# Side-chain swaps in a minibinder against a Phaseoleae helical domain-containing protein

The target is the bifunctional inhibitor/plant lipid transfer protein/seed storage helical domain-containing protein from Phaseoleae, or possibly one domain of it.

Target sequence: MTKLQSSVLVVMALFVLFSQTYGEWKFCPKSMVFDGQCPLGSSGRSCFDEFLARLGASATPMKCTCDNLPSNKRNCTCQVVCGH

Starting binder sequence: QSLRDFLREQKRFLREAVRSGNATAALITLYYKVRDAFRDDVSEEVRGFLQRLKLIAAYGDEDDARLVIDYILREIQ

Here is the predicted structure of the unmutated complex.
Amino acid sequence: MTKLQSSVLVVMALFVLFSQTYGEWKFCPKSMVFDGQCPLGSSGRSCFDEFLARLGASATPMKCTCDNLPSNKRNCTCQVVCGH
Amino acid sequence: QSLRDFLREQKRFLREAVRSGNATAALITLYYKVRDAFRDDVSEEVRGFLQRLKLIAAYGDEDDARLVIDYILREIQ
């Protein structure tokens, strides 16, 4: 008998298969500039939060990155829904 | 029952999933929990919420899933 965690793998596989039928969703990079430097240890959380505040949850921001800019500003770049 | 009240019932489940690094699996599980709980009362709010969970599960990574769960937990306080 295999030792795989089969219930989690089966649920994930079924979800991935159904999600492949929706693979025509488009995500586009969007950049926005905000006040303040990129927080230490951030995994994109501050940018994710700013994108939600400005664009709403329907934009579904993902893969957010942050780069510091001069004058205590930051450039946030996230993938957002831009078509279906 | 409102979506907010239902999600409040899932707080412990969601917190443990984030702590254990199982955020993606928790989003998938949450998707089915919400779908089943609201099967007969699918509002635009519920439909939009389910769609966003599907998108994060399909296109995001574990960090994206964790950020979404953290956001949910903040919103249902």

All structures and effects on binding here are computed, and none has been tested by experiment.

## Trial 1: L53H/Y71V

The starting binder is the first template, meaning the best design so far. How does it respond to L53H/Y71V?

Prediction: Predicted binding is weaker, so the template stays. Binder Y71 lay against target L52, while binder L53 had no stable contact. The variant cannot be placed reliably, so its contacts cannot show which swap is responsible.

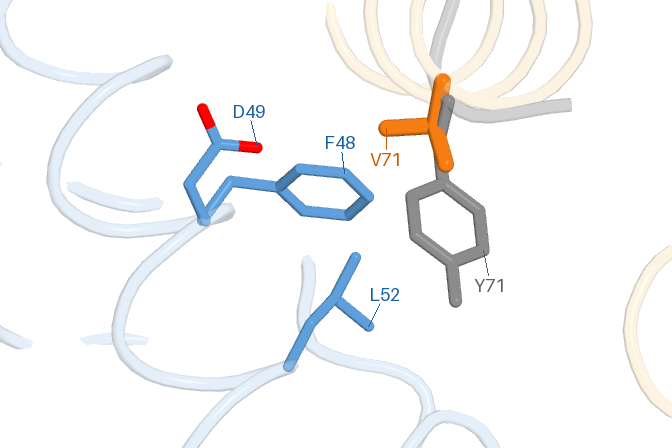
Y71V near target F48, D49 and L52, with the old side chain gray, the new one orange and target residues blue. Here and below, any dashes link polar atoms that lie close in one sampled model; the text counts only contacts that most of the models share.

## Trial 2: V68Y

What happens when a valine in binder helix 4 becomes tyrosine?

Prediction: Predicted affinity rises sharply, and V68Y enters the template. Both side chains touch target F48, but a ring offers it a broader surface. Binder Y71 also gains contact with target F48 and A57, so the benefit may extend to neighboring packing.

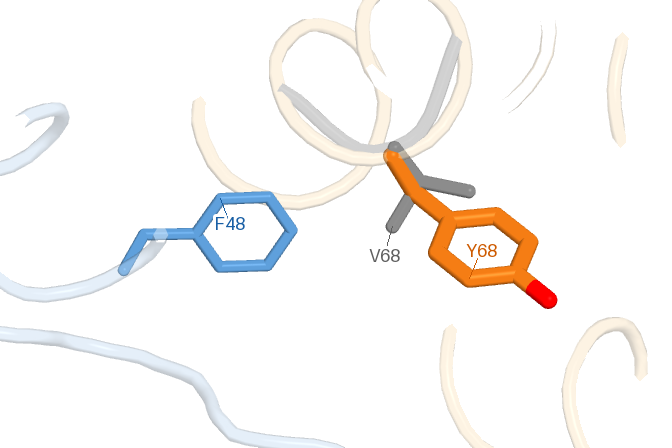
V68Y beside target F48.

## Trial 3: L55A/D70L

How does the binder fare with alanine at 55 and leucine at 70?

Prediction: This is a large predicted loss. Binder L55 rested on target W25, F27 and T60, and alanine no longer reaches T60. Binder D70 formed a salt bridge with target R45, which leucine only grazes. Either thinner packing or the missing charge pair could be the cause.

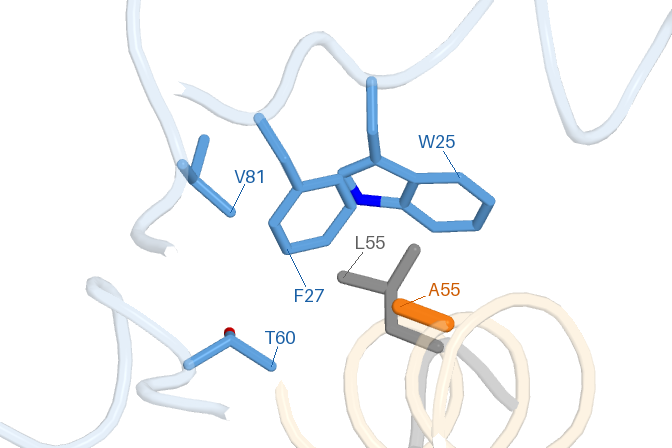
L55A with target W25, F27, T60 and V81.

## Trial 4: K54R/I56Y

What follows from placing arginine and tyrosine in binder helix 3?

Prediction: Predicted binding is stronger, and both swaps join the template. Binder I56 touched only target T60, whereas tyrosine spreads across F48, T60, P61 and M62 and hydrogen-bonds to the P61 backbone. Binder R54 merely brushes target T21, and binder Y71 leaves target F48. The contacts point to Y56, though the swaps are not tested apart.

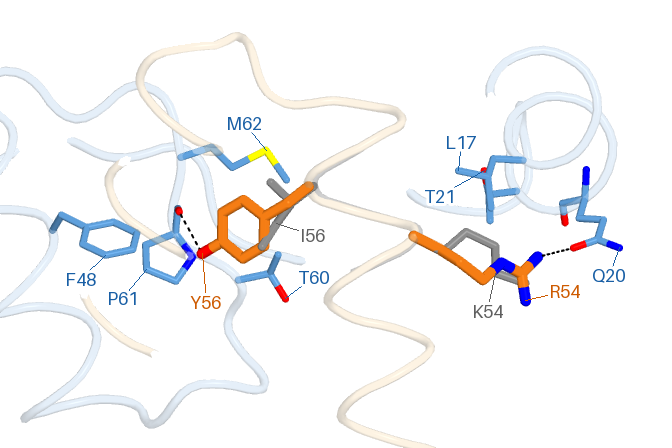
I56Y and K54R, with the old binder overlaid on the new pose, near target L17, Q20, T21, F48, T60, P61 and M62.

## Trial 5: Y56R/L67S

What if binder positions 56 and 67 both become more polar?

Prediction: By the model, the variant is far less likely to bind. It gives up the ring against target F48 and the T60–M62 loop, along with leucine packing against target R45 and F48. No dependable pose emerges, and the two effects cannot be separated.

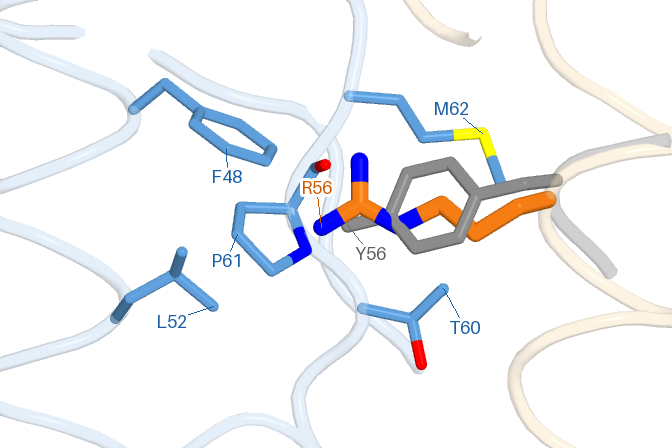
Y56R, overlaid on the template's pose, with target F48, L52, T60, P61 and M62.

## Trial 6: Q51F/Y56L

What comes of adding a ring at binder position 51 and removing one at 56?

Prediction: Predicted affinity falls steeply. Binder F51 meets target W25, as glutamine did. Leucine at 56 keeps target T60 and M62 but loses F48 and P61, and binder Y68 also parts from F48. Poorer coverage of that aromatic residue is a plausible cause, though Q51F may contribute.

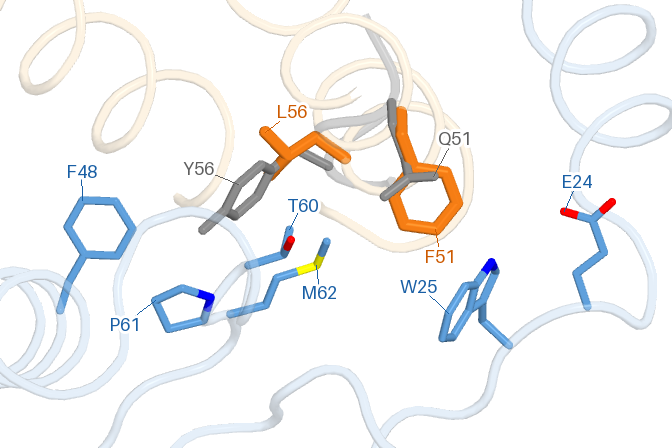
Y56L and Q51F with target E24, W25, F48, T60, P61 and M62.

## Trial 7: Y32L/D64Y

How do leucine in binder helix 2 and tyrosine in helix 4 affect binding?

Prediction: The pair is predicted to be very damaging. Binder Y32 had only a glancing contact with target A13 to lose. Binder D64 held target K63 by a salt bridge and a backbone hydrogen bond, while tyrosine instead lies on target F48 and M62 and bonds to the C64 backbone. The pose shifts, perhaps to fit this bulk, and binder Y56 loses target P61 and M62.

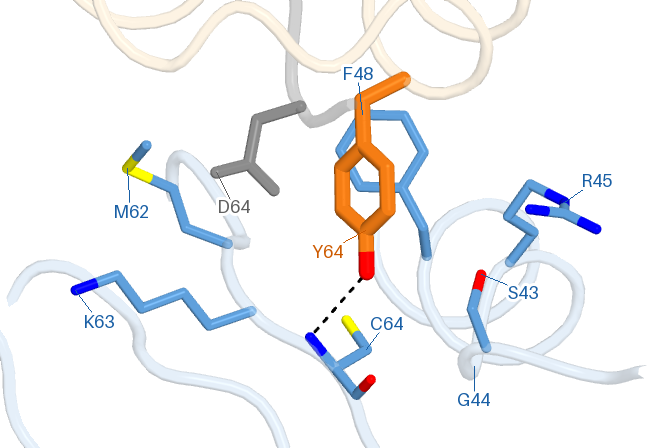
D64Y among target S43, G44, R45, F48, M62, K63 and C64.

## Trial 8: A58L/D64Q

What is the effect of leucine at binder position 58 with a neutral amide at 64?

Prediction: Predicted binding is about the same, and the template is kept. Binder position 58 still touches target F18. Glutamine retains the packing on target M62 and the hydrogen bond to the K63 backbone, although the salt bridges from binder positions 61 and 64 disappear. That hydrogen bond may matter more than the charge.

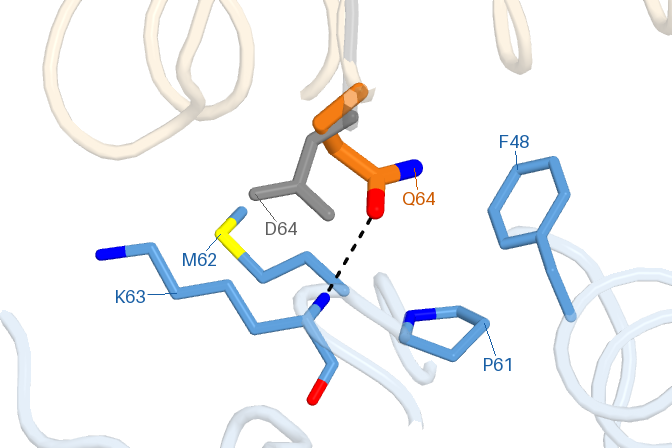
D64Q with target F48, P61, M62 and K63.

## Trial 9: I28E/A58E

What happens when two nonpolar binder residues become glutamate?

Prediction: The swaps are predicted to be advantageous, and both pass into the template. Binder I28 and A58 touched target L14 and F18, respectively, in the hydrophobic N-terminal stretch. Neither glutamate makes a lasting target contact, so the contacts leave the result unexplained.

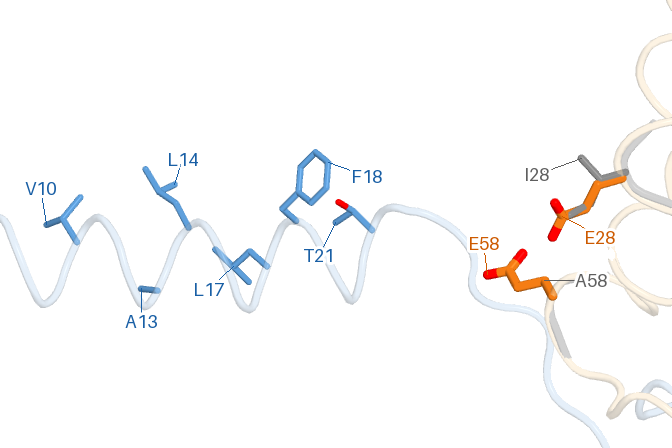
I28E and A58E with target V10, A13, L14, L17, F18 and T21.

## Trial 10: L67D

How does aspartate compare with leucine at binder position 67?

Prediction: Predicted affinity holds level, and the template keeps leucine. Aspartate still contacts target R45 and F48 and adds a salt bridge to R45. The new charge pair may simply offset the loss of nonpolar surface.

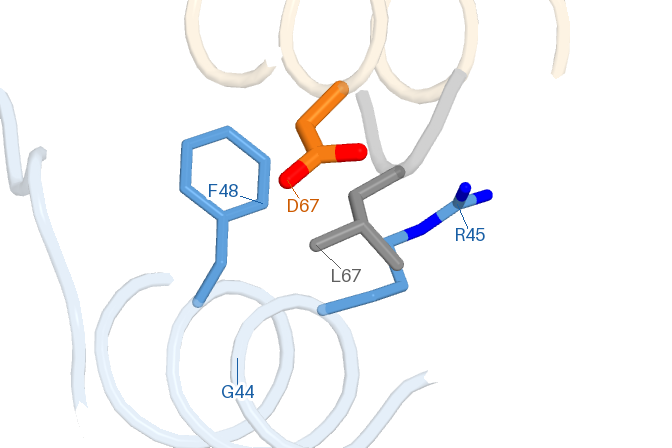
L67D beside target G44, R45 and F48.

## Trial 11: Y56F

What does removing the hydroxyl of binder Y56 do?

Prediction: The swap is predicted to be tolerated, with no gain to carry forward. Phenylalanine covers the same target residues, F48, T60, P61 and M62, without the hydrogen bond to P61. This suggests that the ring does most of the work.

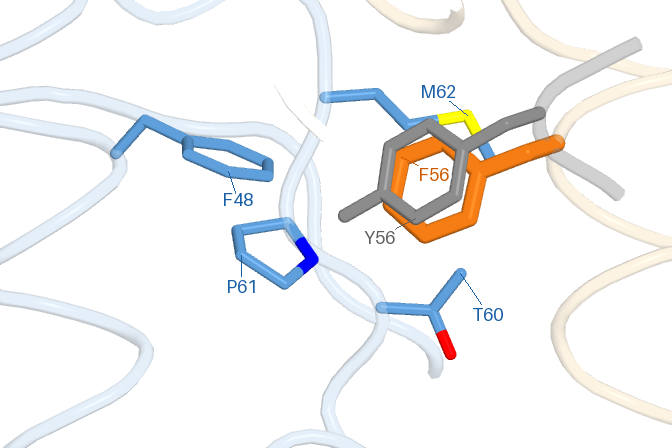
Y56F against target F48, T60, P61 and M62.

## Trial 12: R52V

What if binder R52 becomes a short, uncharged valine?

Prediction: There is no clear predicted gain or loss, and arginine stays. Both side chains rest against target A57, a small nonpolar contact that apparently needs neither length nor positive charge.

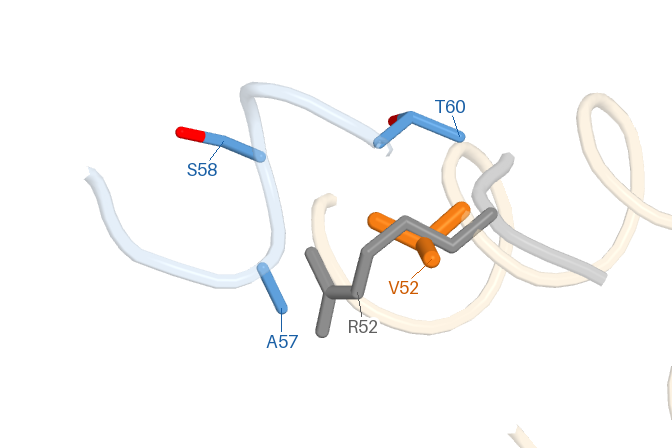
R52V near target A57, S58 and T60.

## Trial 13: R74K

How does lysine compare with arginine at binder position 74?

Prediction: Predicted binding hardly changes, so the template stands. Arginine paired with target D49 but also sat near the like charge of target R45, and lysine engages neither. Losing an attraction and a repulsion together may cancel out.

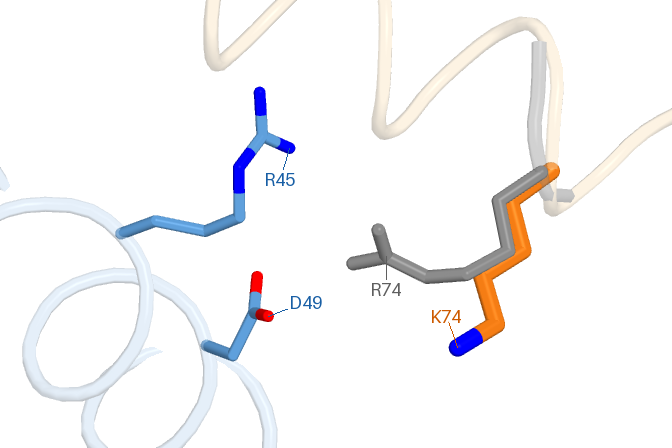
R74K with target R45 and D49.

## Trial 14: R52D/G60P

What results from aspartate in binder helix 3 and proline in the following loop?

Prediction: Predicted binding is much weaker. Binder residue 52 moves from target A57 to T60, and proline loses glycine's faint contact with target M62 and K63. Binder Y56 leaves target F48 and P61, and binder D64 loses its salt bridge. Proline may distort the loop, but the new negative charge could also be responsible.

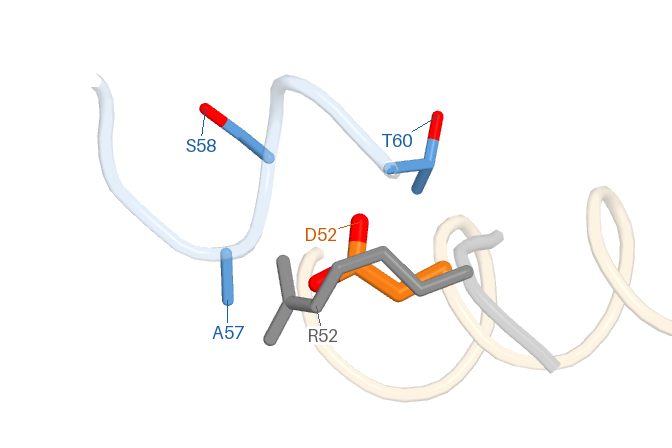
R52D near target A57, S58 and T60.

## Trial 15: Y56T/D70Y

How does the binder do with threonine at 56 and tyrosine at 70?

Prediction: A large predicted loss results. Threonine only skims target T60 and M62, apparently too short to replace the ring. Binder Y70 lies against target R45 without aspartate's salt bridge, and target F48 trades binder Y68 for Y71. Both swaps may share in the cost.

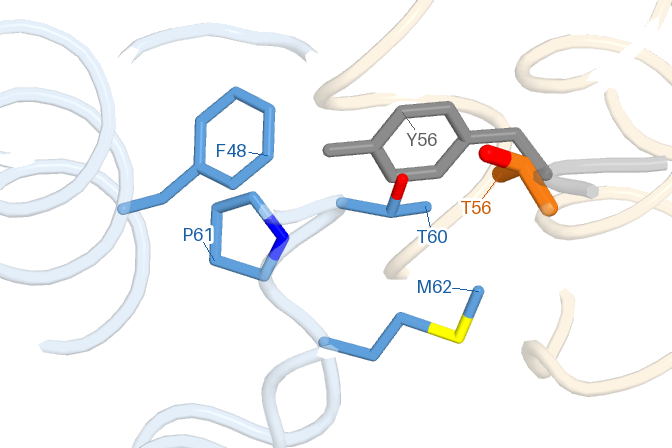
Y56T with target F48, T60, P61 and M62.

## Trial 16: D64R

What does reversing the charge at binder position 64 do?

Prediction: This swap alone makes binding far less likely, by the model. Aspartate engaged both the side chain and the backbone of target K63. Arginine probably repels that lysine and cannot accept a hydrogen bond as aspartate can, though the variant's placement is too uncertain to confirm this.

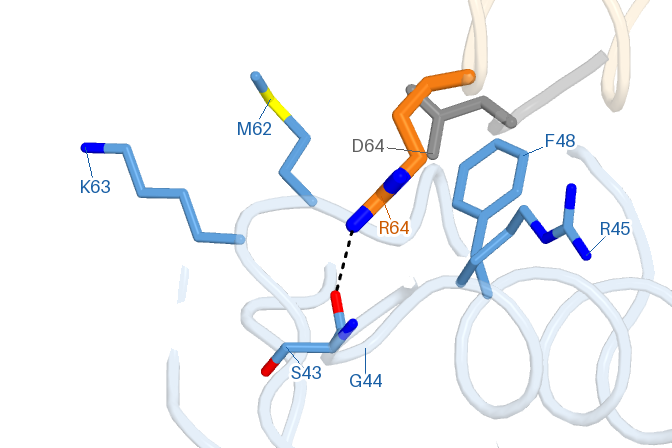
D64R with target S43, G44, R45, F48, M62 and K63.

## Trial 17: D64I/Y71F

What if two residues of binder helix 4 lose their polar groups?

Prediction: Predicted affinity falls a long way. Binder F71 keeps target L52 and adds A57. Isoleucine at 64 touches target F48 in place of M62 and K63, and binder D61 loses its salt bridge too. The lost hold on K63 is the likelier cause, in line with the other swaps at 64.

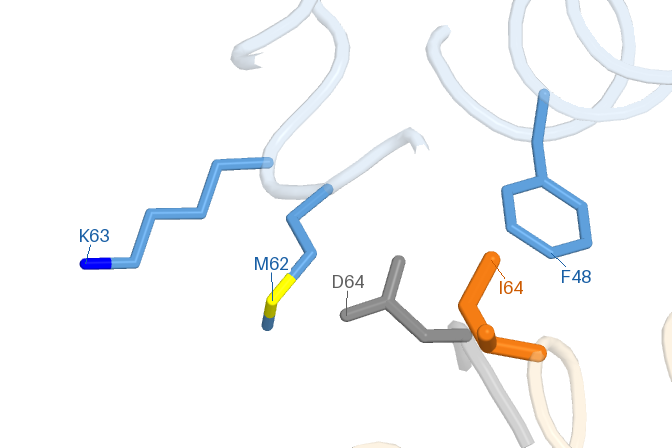
D64I beside target F48, M62 and K63.

## Trial 18: Y59H/Y68F

What happens when two binder tyrosines become other aromatic residues?

Prediction: The pair is predicted to be tolerated, leaving the template unchanged. Binder H59 keeps target F27 and M62, loses W25 and gains a backbone hydrogen bond with K63. Binder F68 only grazes target F48, and binder D61 loses its salt bridge. The new hydrogen bond and a contact between binder Y71 and target A57 may compensate.

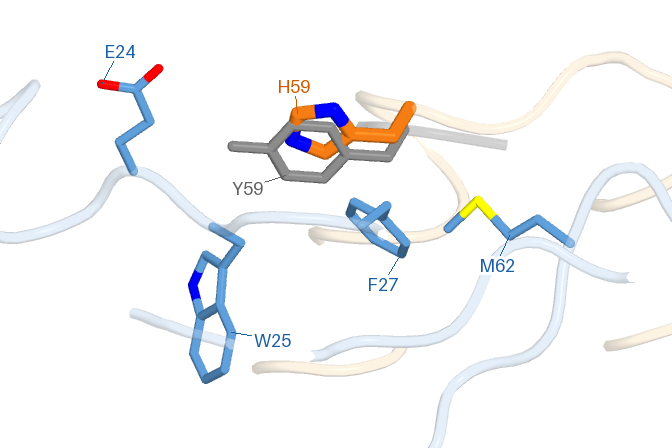
Y59H with target E24, W25, F27 and M62.

## Trial 19: R52Q/G60Y

How do glutamine at binder position 52 and tyrosine at 60 fare?

Prediction: They bring a large predicted loss. Glutamine preserves the contact with target A57, while tyrosine loses glycine's light touch on target M62 and K63. Binder Y56, D64 and Y68 lose packing on target P61, K63 and F48, respectively. Since position 52 tolerates valine, the loop may need glycine's flexibility, although G60 is never swapped alone.

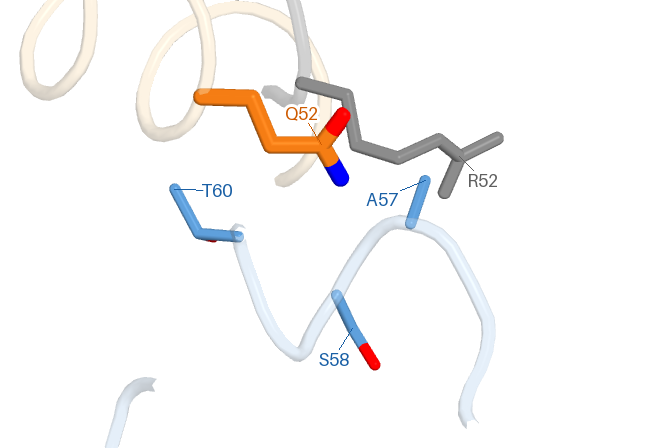
R52Q near target A57, S58 and T60.

## The design with I28E/K54R/I56Y/A58E/V68Y

The best design overall is the template from trial 9, whose predicted binding is far stronger than the starting binder's and whose interface is modeled with confidence.

Final binder sequence: QSLRDFLREQKRFLREAVRSGNATAALETLYYKVRDAFRDDVSEEVRGFLQRLRLYAEYGDEDDARLYIDYILREIQ

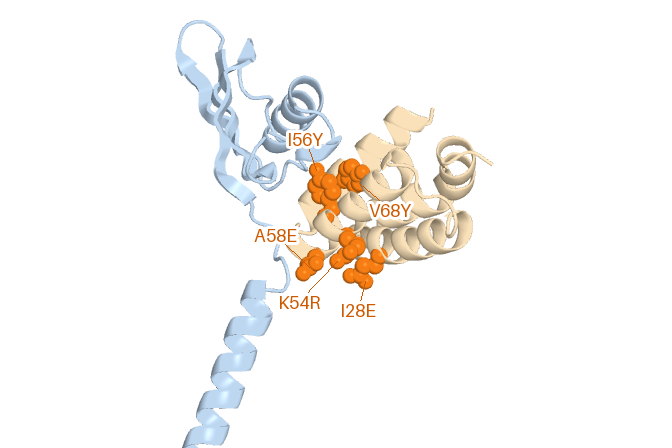
The whole final complex, with the target pale blue, the binder pale orange and side chains that differ from the start as orange spheres.

## What this target wants from a binder

The predictions favor binder helices 3 and 4 covering target F48, the T60–K63 loop and the W25/F27 patch. Binder position 56 does best with an aromatic ring, tyrosine or phenylalanine, and tyrosine far outperforms valine at 68. Position 64 suits aspartate or glutamine, which both hydrogen-bond to the target K63 backbone. Leucine at 55 and a ring at 59 cover the W25/F27 patch, and glutamates at 28 and 58 are favored as a pair, for unclear reasons.

Binder positions 52, 67 and 74 allow some variety, accepting valine, aspartate and lysine, respectively. The predictions argue most directly against arginine at 64. On the less certain evidence of paired swaps, they also disfavor hydrophobic residues at 64, nonaromatic residues at 56, shrinking L55, replacing G60 and breaking the salt bridge between binder D70 and target R45.